# Mutating a minibinder against a YokE-like PH domain

Our target is a YokE-like PH domain-containing protein from Actinomycetospora, or possibly one domain of it.

Target sequence: MPSMAHPIRHGSTTPDHPRRPHPLSARLPRFDETVQYDVIRDSLMPEEQIDGVYASDSAIALCGITNRRVILLDTAFPGGRAALITAPYSRITTVAYVSTEDDPIFSRTVAIQIGRTFYEVTCRGEQQAAEIHDLITWHLID

Starting binder: MKKEIEEAIKKLDKKFEEFYQEMKKSGKTRQEGLDELDDIFRDTLLKFLKKYDVSKKDKIELGIQAFVVRHKWLLLIFEEEKKRLKNQ

Backbone model:
């Protein structure tokens, strides 16, 4: 019967010094799927932090956004193959909120241009698509 | 329906501006700014769509204009937060 001496700290009232009130430090990252989160989390570089992890209903099955890069799982790579794509922000030229036939205003689709290729992410909802767009925009504008 | 769209976009722009000025005074975080931006965008446009029977063509026009305005304020919110982080 070990471990009676360990204090349990819970809550937001630490006397710590707030250096950057980055949203991730104040709120949990947004997640669509726990399994996808675990895969991204286990592959992070030291000090890399997740902004969000989103499931997609398109050929892109997963979109992870971190403070260093965008991670895409492309399940429709040519030849019926899968590709795990890592794109640091220096390699992302465009993020676009894409109007769709289903809903021209509240689209579930965002397009991410890596190099010369556009990858479409069709999120579970329009809020997730807006989040992907906004989070990538944050990292693109220095 | 062009005038109704223009009025809706002007209303949206004004609501974003009012929030932006409040955010600058109160020191809200980036995420708080994004959440409110999304709330204002969604509330204003859903109310418009409930009030009018809007064709697909007009939904596209409304969406384009609304997103352009949203993007303007998104960038302004981000500029303020990045300035704040630099001035620590």
């Amino acid at each position: 019967m070990p471990s009676m001496a360990h204090p349990i700290r819970h809550g937001s009232t630490t006397p710590d010094h707030p250096r950057r009130p980055h949203p991730l430090s104040a709120r949990l990252p947004r997640f669509d799927e726990t399994v996808q989160y675990d895969v991204i989390r286990d592959s992070l570089m030291p000090e890399e932090q997740i902004d969000g992890v989103y499931a997609s209903d398109s050929a892109i099955a997963l979109c992870g956004i971190t403070n260093r890069r965008v991670i895409l799982l492309d399940t429709a790579f040519p030849g019926g193959r899968a590709a795990l794509i890592t794109a640091p922000y220096s390699r992302i030229t465009t993020v676009a909120y894409v109007s769709t036939e289903d809903d021209p205003i509240f689209s579930r689709t965002v397009a991410i241009q890596i190099g010369r290729t556009f990858y479409e992410v069709t999120c579970r909802g329009e809020q997730q698509a807006a989040e992907i767009h906004d989070l990538i925009t944050w990292h693109l504008i220095d | 329906m062009k005038k109704e769209i223009e009025e809706a976009i002007k209303k949206l722009d004004k609501k974003f501006e009012e929030f932006y000025q409040e955010m600058k005074k109160s020191g809200k975080t980036r995420q708080e700014g994004l959440d409110e931006l999304d709330d204002i965008f969604r509330d204003t446009l859903l109310k418009f769509l409930k009030k009018y029977d809007v064709s697909k063509k007009d939904k596209i026009e409304l969406g384009i204009q609304a997103f352009v305005v949203r993007h303007k304020w998104l960038l302004l919110i981000f500029e303020e937060e990045k300035k704040r982080l630099k001035n620590q």

Every structure and binding effect here is computed, and it would take experiments to confirm them.

## Around target D134

We begin with I60E/L74Q, and the binder is predicted to bind much more weakly. Both mutations lie in helix 3 and keep their partners, target P104 for position 60 and target D134 for position 74. The binder shifts, though, and its D35 loses a salt bridge to target R27. Polar side chains may be costlier to bury here. The starting design remains our parent sequence, which changes only when a step improves on it.

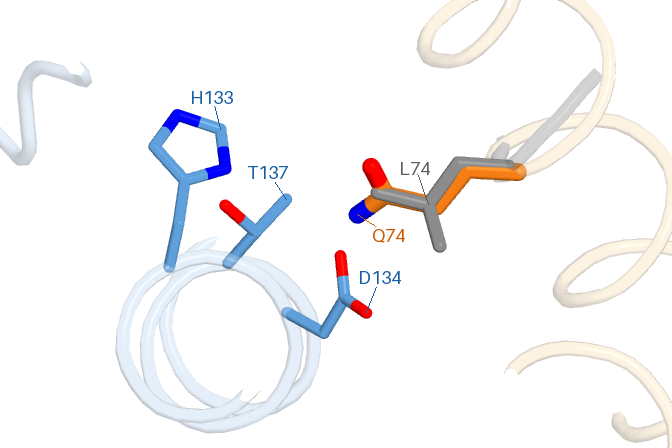
L74Q beside target H133, D134 and T137, with the old side chain gray, the new one orange and the target's residues blue. Here and below, any dashes link polar atoms that lie close in one sampled model; the text counts only contacts that most of the models share.

D35N/L74F leaves the predicted hold on the target far looser. On helix 2, asparagine removes the charge that pairs with target R27 and R30, while position 74 receives a bulky ring where leucine rests against target D134. Either could matter, but the mutant cannot be placed reliably, so we have no new contacts to inspect.

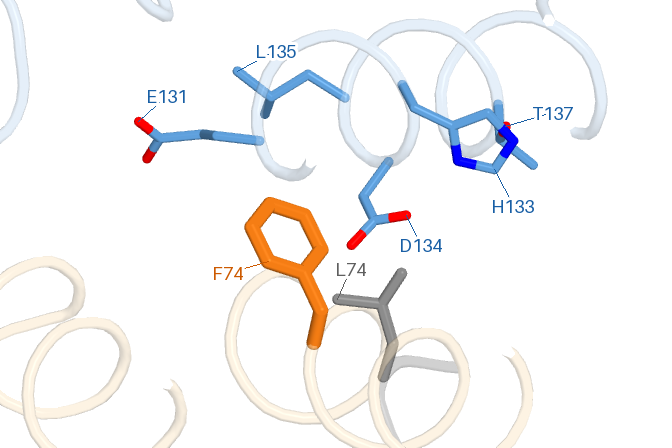
L74F with target H133, D134 and T137.

With L34E/R70Y, computed binding deteriorates. Both positions face target D134. Glutamate at 34 replaces a leucine contact with a nearby negative charge, and tyrosine at 70 offers a hydrogen bond and packing in place of a salt bridge. The target's acid thus loses a positive partner and gains a repelling neighbor, a likely reason for the decline.

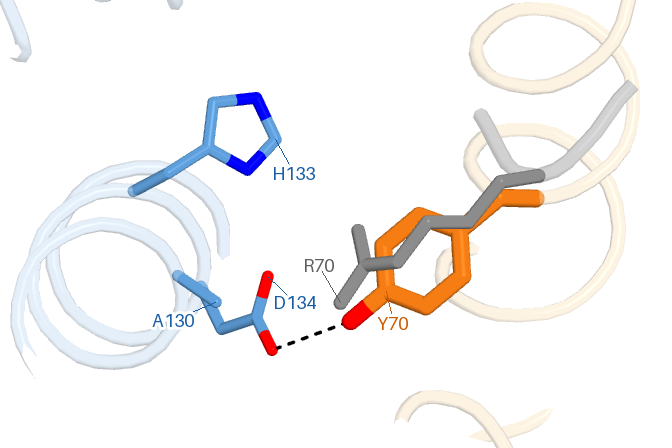
R70Y with target A130, H133 and D134.

## The target's C-terminus and the loop around I105

After L75G/K82R, the modelled interface is plausibly less stable. Glycine gives up the contact of L75 with target I141 and may also loosen helix 3. Arginine at 82 still hydrogen-bonds to the backbone of target W138, while its other backbone partner changes from target D142 to I141 as the binder moves.

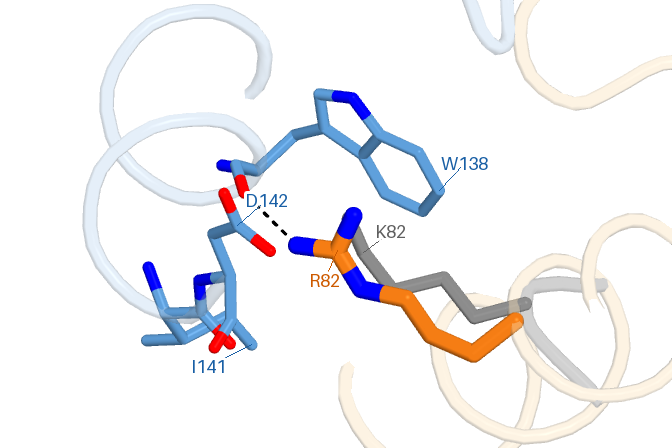
K82R beside target W138, I141 and D142.

Following R42L/K82R, we expect weaker binding. Leucine at 42, on helix 2, lies against target F106 and Q127 but cannot keep the salt bridge to target E126. R82 forms a salt bridge to target D142, while binder F41 and F78 lose touch with target F106 and I141, respectively. The new contacts apparently fail to repay the losses.

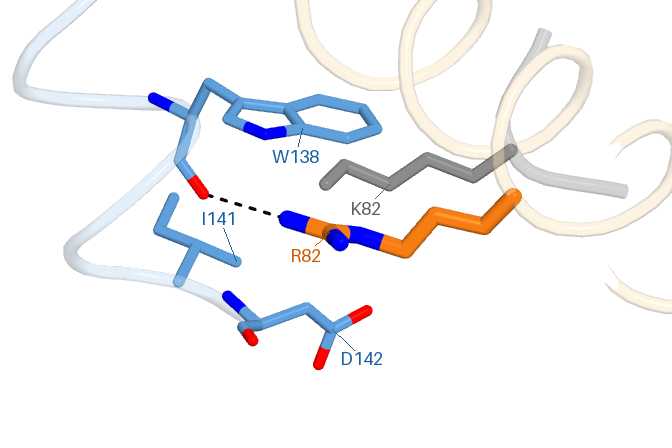
K82R and the target's C-terminal residues W138, I141 and D142.

D38L/K59V makes the predicted grip much looser than that of the parent sequence. Binder D38 only grazes target Q127, whereas leucine settles against target Q127 and A130. Valine at 59 keeps the contacts with target P104 and I105. Elsewhere, binder D35 loses target R27 and binder L49 loses target I105, but the contacts do not readily explain so large a drop.

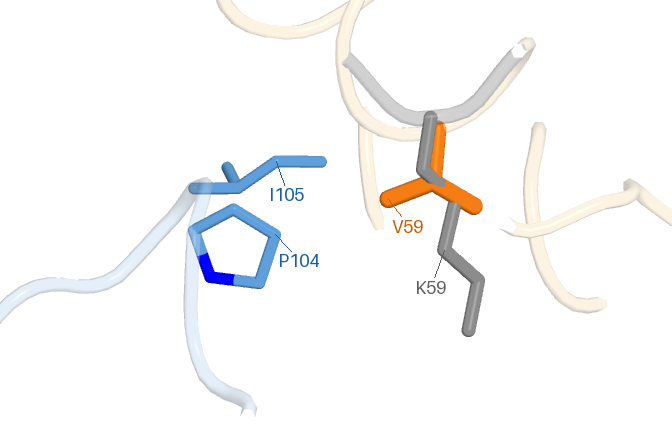
K59V at target P104 and I105, with the old binder overlaid on the new pose.

## Along helix 2 and across to helix 3

Predicted binding deteriorates sharply after D35Y/R42F. Both mutations replace salt-bridging side chains with aromatic rings. Y35 merely brushes target R19, Q127 and E131, and F42 sits against target F106 and E126 with no charge to offer. Losing the pairings with target R27, R30 and E126 may be what lets the binder shift.

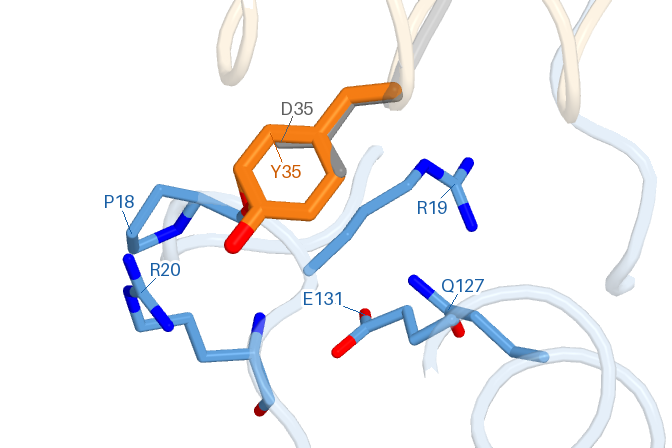
D35Y near target R19, Q127 and E131, with the old binder superimposed on the new pose.

With G27D/D38N, the computed interface is plausibly more stable. Position 27 has no lasting target contact before or after, and position 38 trades a faint touch on target Q127 for faint ones on A130 and D134. The binder repositions. Removing a negative charge near target D134 could help, as could replacing a flexible glycine in helix 2, but we cannot separate the effects. Both mutations enter the parent sequence.

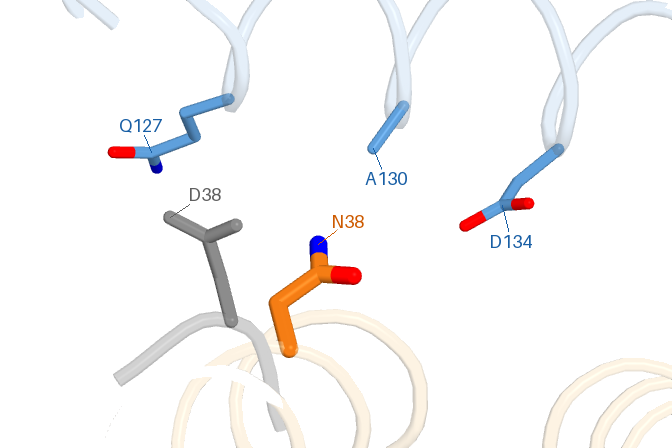
D38N with target Q127, A130 and D134.

Following L46M/L75H, the binder is predicted to bind more weakly than this new parent sequence. Methionine keeps the contact of L46 with target F106. Histidine rests on target I141, which L75 only skims in the current pose. The contacts offer no clear explanation, though a polar ring may be a poor partner for isoleucine.

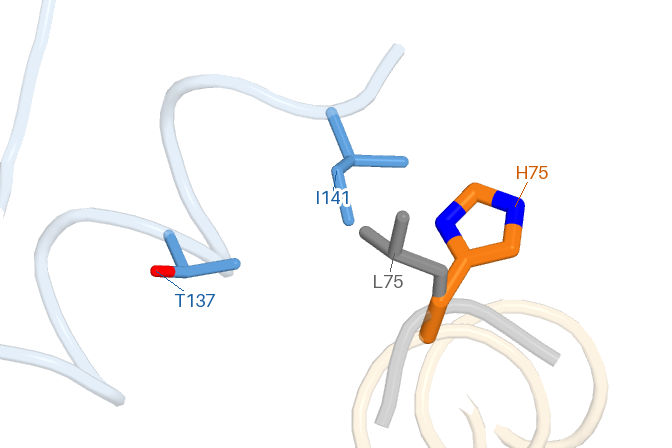
L75H beside target T137 and I141.

E32Q/K56R leaves the modelled hold about as it was. Position 32 loses a marginal contact with target G11. Arginine at 56, on helix 3, lies against target E101 and hydrogen-bonds to its backbone, where lysine hardly reaches. An added hydrogen bond need not pay, perhaps because it replaces bonds to water. Neither mutation is kept.

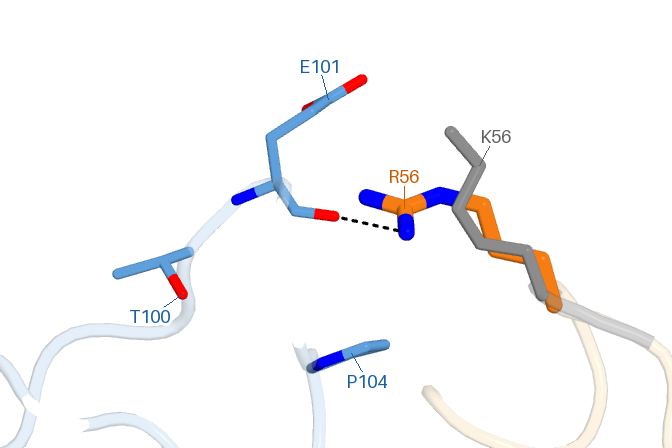
K56R with target T100, E101 and P104.

## The target loops around L24 and P104

After Q31E/D35F, computed binding declines. Binder Q31 lightly touches target L24, whereas glutamate ends up near target D51, a like charge. Phenylalanine at 35 meets target Q127 and removes an acid that, in this parent sequence, sits close to target E131. The step may simply exchange one repulsion for another while displacing the binder.

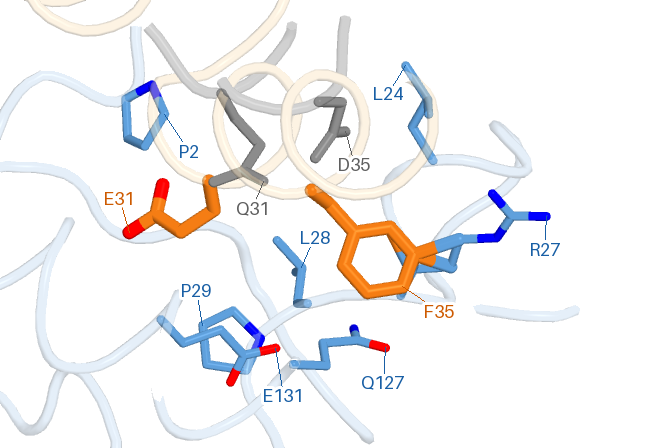
Q31E/D35F with target L24, R27, Q127 and E131.

E32H/I60R gives a predicted interface that is plausibly more stable. The new side chains touch little: H32 grazes target L24 and A26, and R60 exchanges isoleucine's packing against target P104 for light contact with S99 and P104. But the binder shifts, and its backbone now hydrogen-bonds to the target's backbone, from Q31 to target S25 and from G33 and L34 to target L24. That pairing may outweigh binder R30 losing target D51 and W138. We carry both mutations forward without knowing which is responsible.

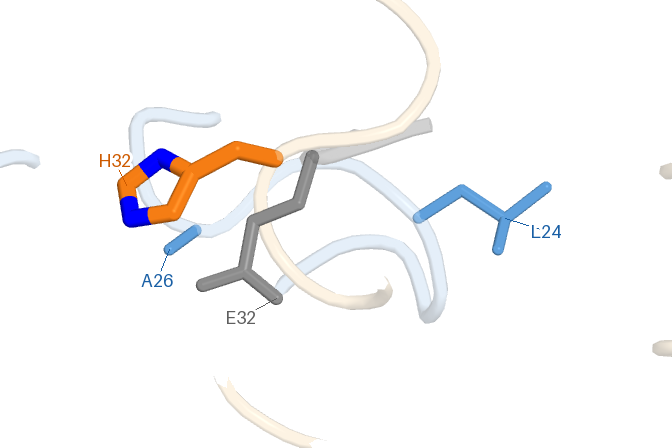
E32H near target L24 and A26, with the old binder laid over the new pose.

Following Q31M/R60D, the binder is expected to bind more weakly. Methionine leans on target L24, but the backbone bonds from position 31 to target S25 and A26 disappear, along with those from binder G33 and L34. Position 60 still only brushes target P104. A nonpolar contact seems a poor substitute for the backbone pairing.

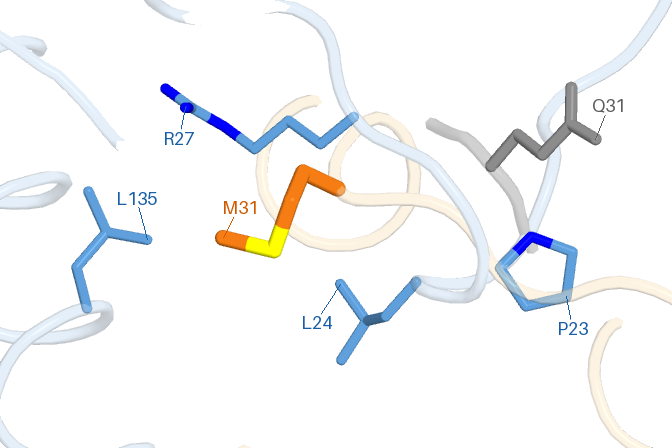
Q31M among target P23, L24, R27 and L135, with the old binder overlaid on the new pose.

L45A/F67K loosens the predicted hold. Alanine still reaches target F106, though with less surface to offer. Lysine at 67 abandons the aromatic contact with target Y97 and hydrogen-bonds to target S99, S107 and the backbone of P104. The pairing with target L24 and S25 also goes, and the new polar bonds apparently do not compensate.

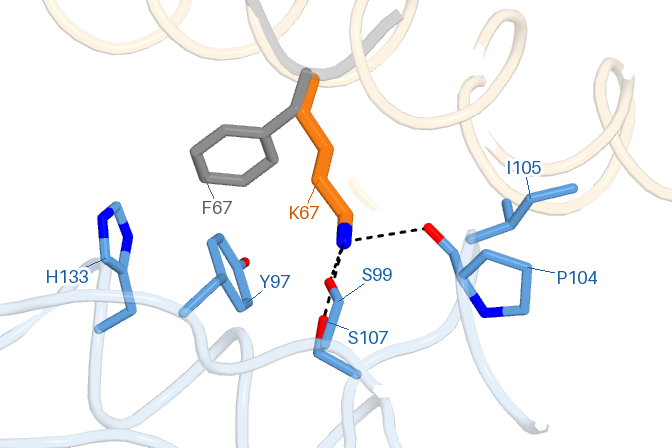
F67K with target Y97, S99, P104 and S107.

## Helix 3, from target I105 to W138

With L34M/L74E, modelled binding deteriorates greatly. In the parent sequence, L34 lies against target L24 and D134, and L74 against target D134 and T137. Glutamate at 74 would put an acid beside an acid. That remains an inference, since no dependable arrangement of the complex emerges.

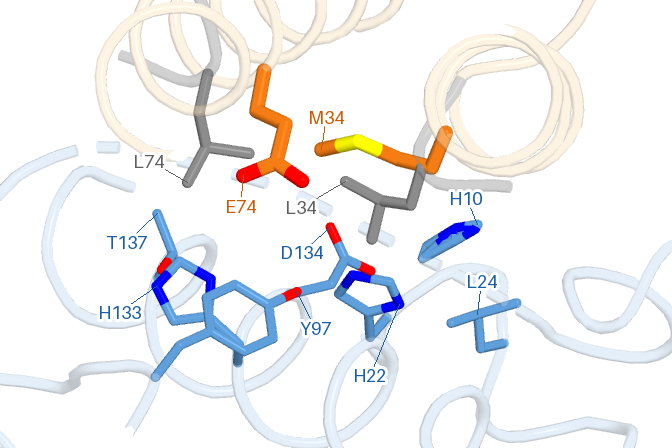
L34M/L74E with target L24, H133, D134 and T137.

After K59N/L75K, the computed interface is plausibly far less stable. The shorter asparagine touches target P104 instead of I105, and lysine at 75 fails to keep leucine's contact with target I141. The binder moves and loses its backbone bonds to target L24 and S25. Giving up nonpolar contacts at separate points along helix 3 may unseat it.

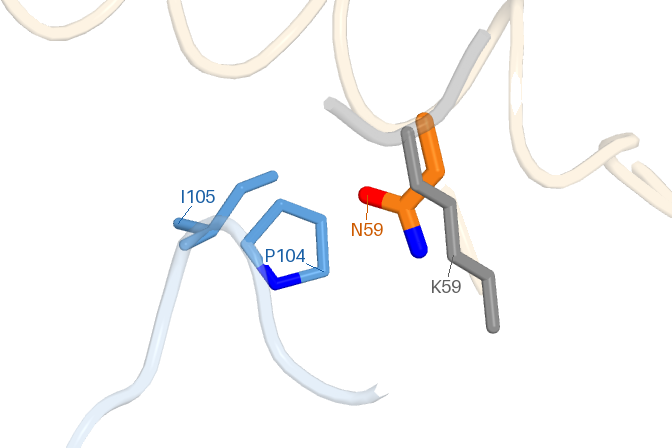
K59N beside target P104 and I105.

Following K59R/K82R, predicted binding is weaker. Both arginines gain salt bridges, R59 to target D103 and R82 to target D142. In exchange, position 59 no longer rests on target I105, and position 82 loses target I141. These lysines may matter as much for the fit of their hydrocarbon stems as for their charge.

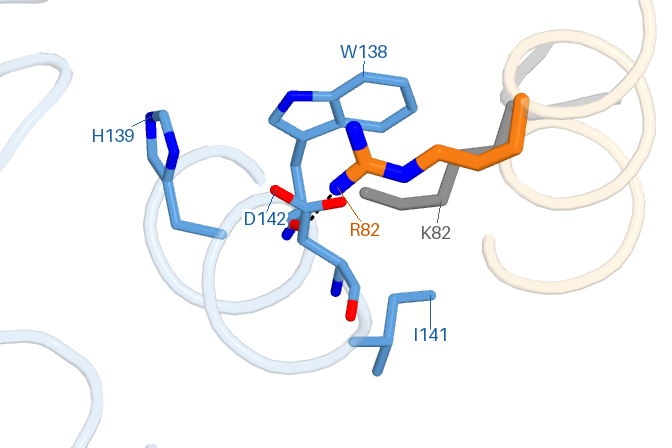
K82R with target W138, H139, I141 and D142.

K56T/K59W leaves the expected hold much looser. Threonine drops a faint contact with target E101, while tryptophan covers target P104 as well as I105. Binder L45 replaces L49 against target I105, which hints that the large ring rearranges this corner, although the contacts alone do not account for the size of the loss.

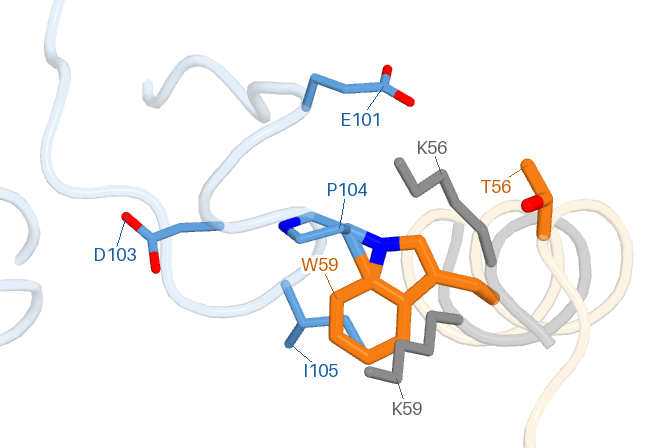
K56T/K59W with target E101, D103, P104 and I105.

Computed binding worsens after L49V/E81A. Both side chains get shorter: valine scarcely reaches target I105, and alanine keeps target W138 but loses P23 and L24. Binder R30 returns to target D51 and W138 as the backbone pairing with target L24 and S25 comes apart. Binder E81 may help hold that loop in place.

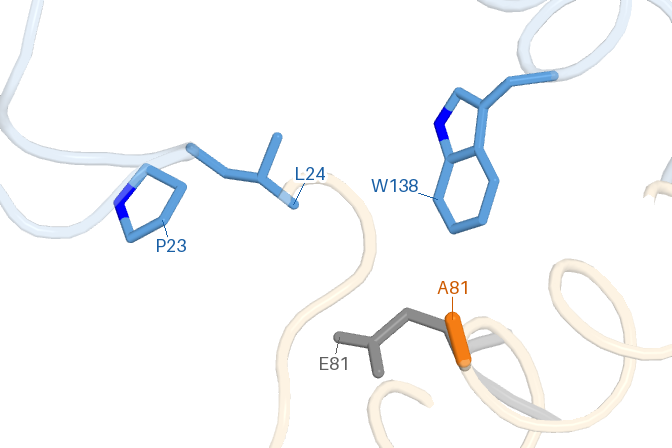
E81A beside target P23, L24 and W138.

## What the target wants across the interface

The best design overall is G27D/E32H/D38N/I60R, predicted to bind far better than the starting binder, with a confidently modelled interface.

Final binder: MKKEIEEAIKKLDKKFEEFYQEMKKSDKTRQHGLDELNDIFRDTLLKFLKKYDVSKKDKRELGIQAFVVRHKWLLLIFEEEKKRLKNQ

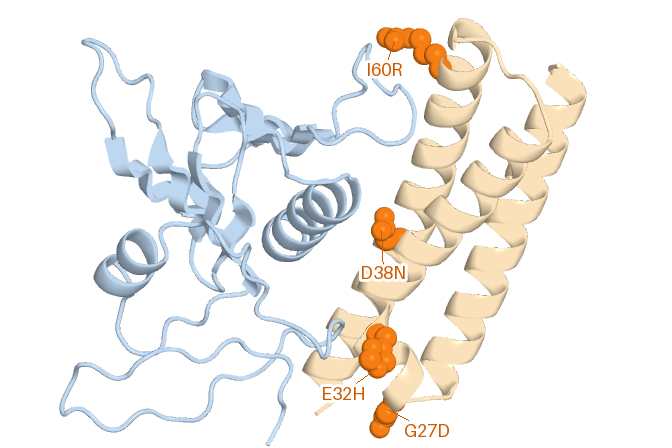
The whole final complex, with the target pale blue, the binder pale orange and the side chains that differ from the start as orange spheres.

So what do the predictions favor? Our mutations all come in pairs, so any lesson about a single position is tentative. The foundation appears to be nonpolar packing. Binder F41, L45 and L46 gather around target F106, binder L49, K59 and L62 meet target I105, and binder F67 meets target Y97. Farther along, binder L74, L75, F78 and L85 cover the surface formed by target T137, W138 and I141.

The predictions also favor matched charges: an acid at binder 35 for target R27, and arginines at 42 and 70 for target E126 and D134. They favor keeping lysine at 59 and 82, a long side chain such as glutamate at 81, and a pose that lets the backbone of binder Q31, G33 and L34 pair with the target loop from L24 to A26.

They argue against acids near target D134, against shrinking the nonpolar anchors or making them polar, and against trading salt bridges for aromatic rings. The predicted gains come from positions that end up with little direct contact, in steps that let the binder settle differently while its main anchors stay in place.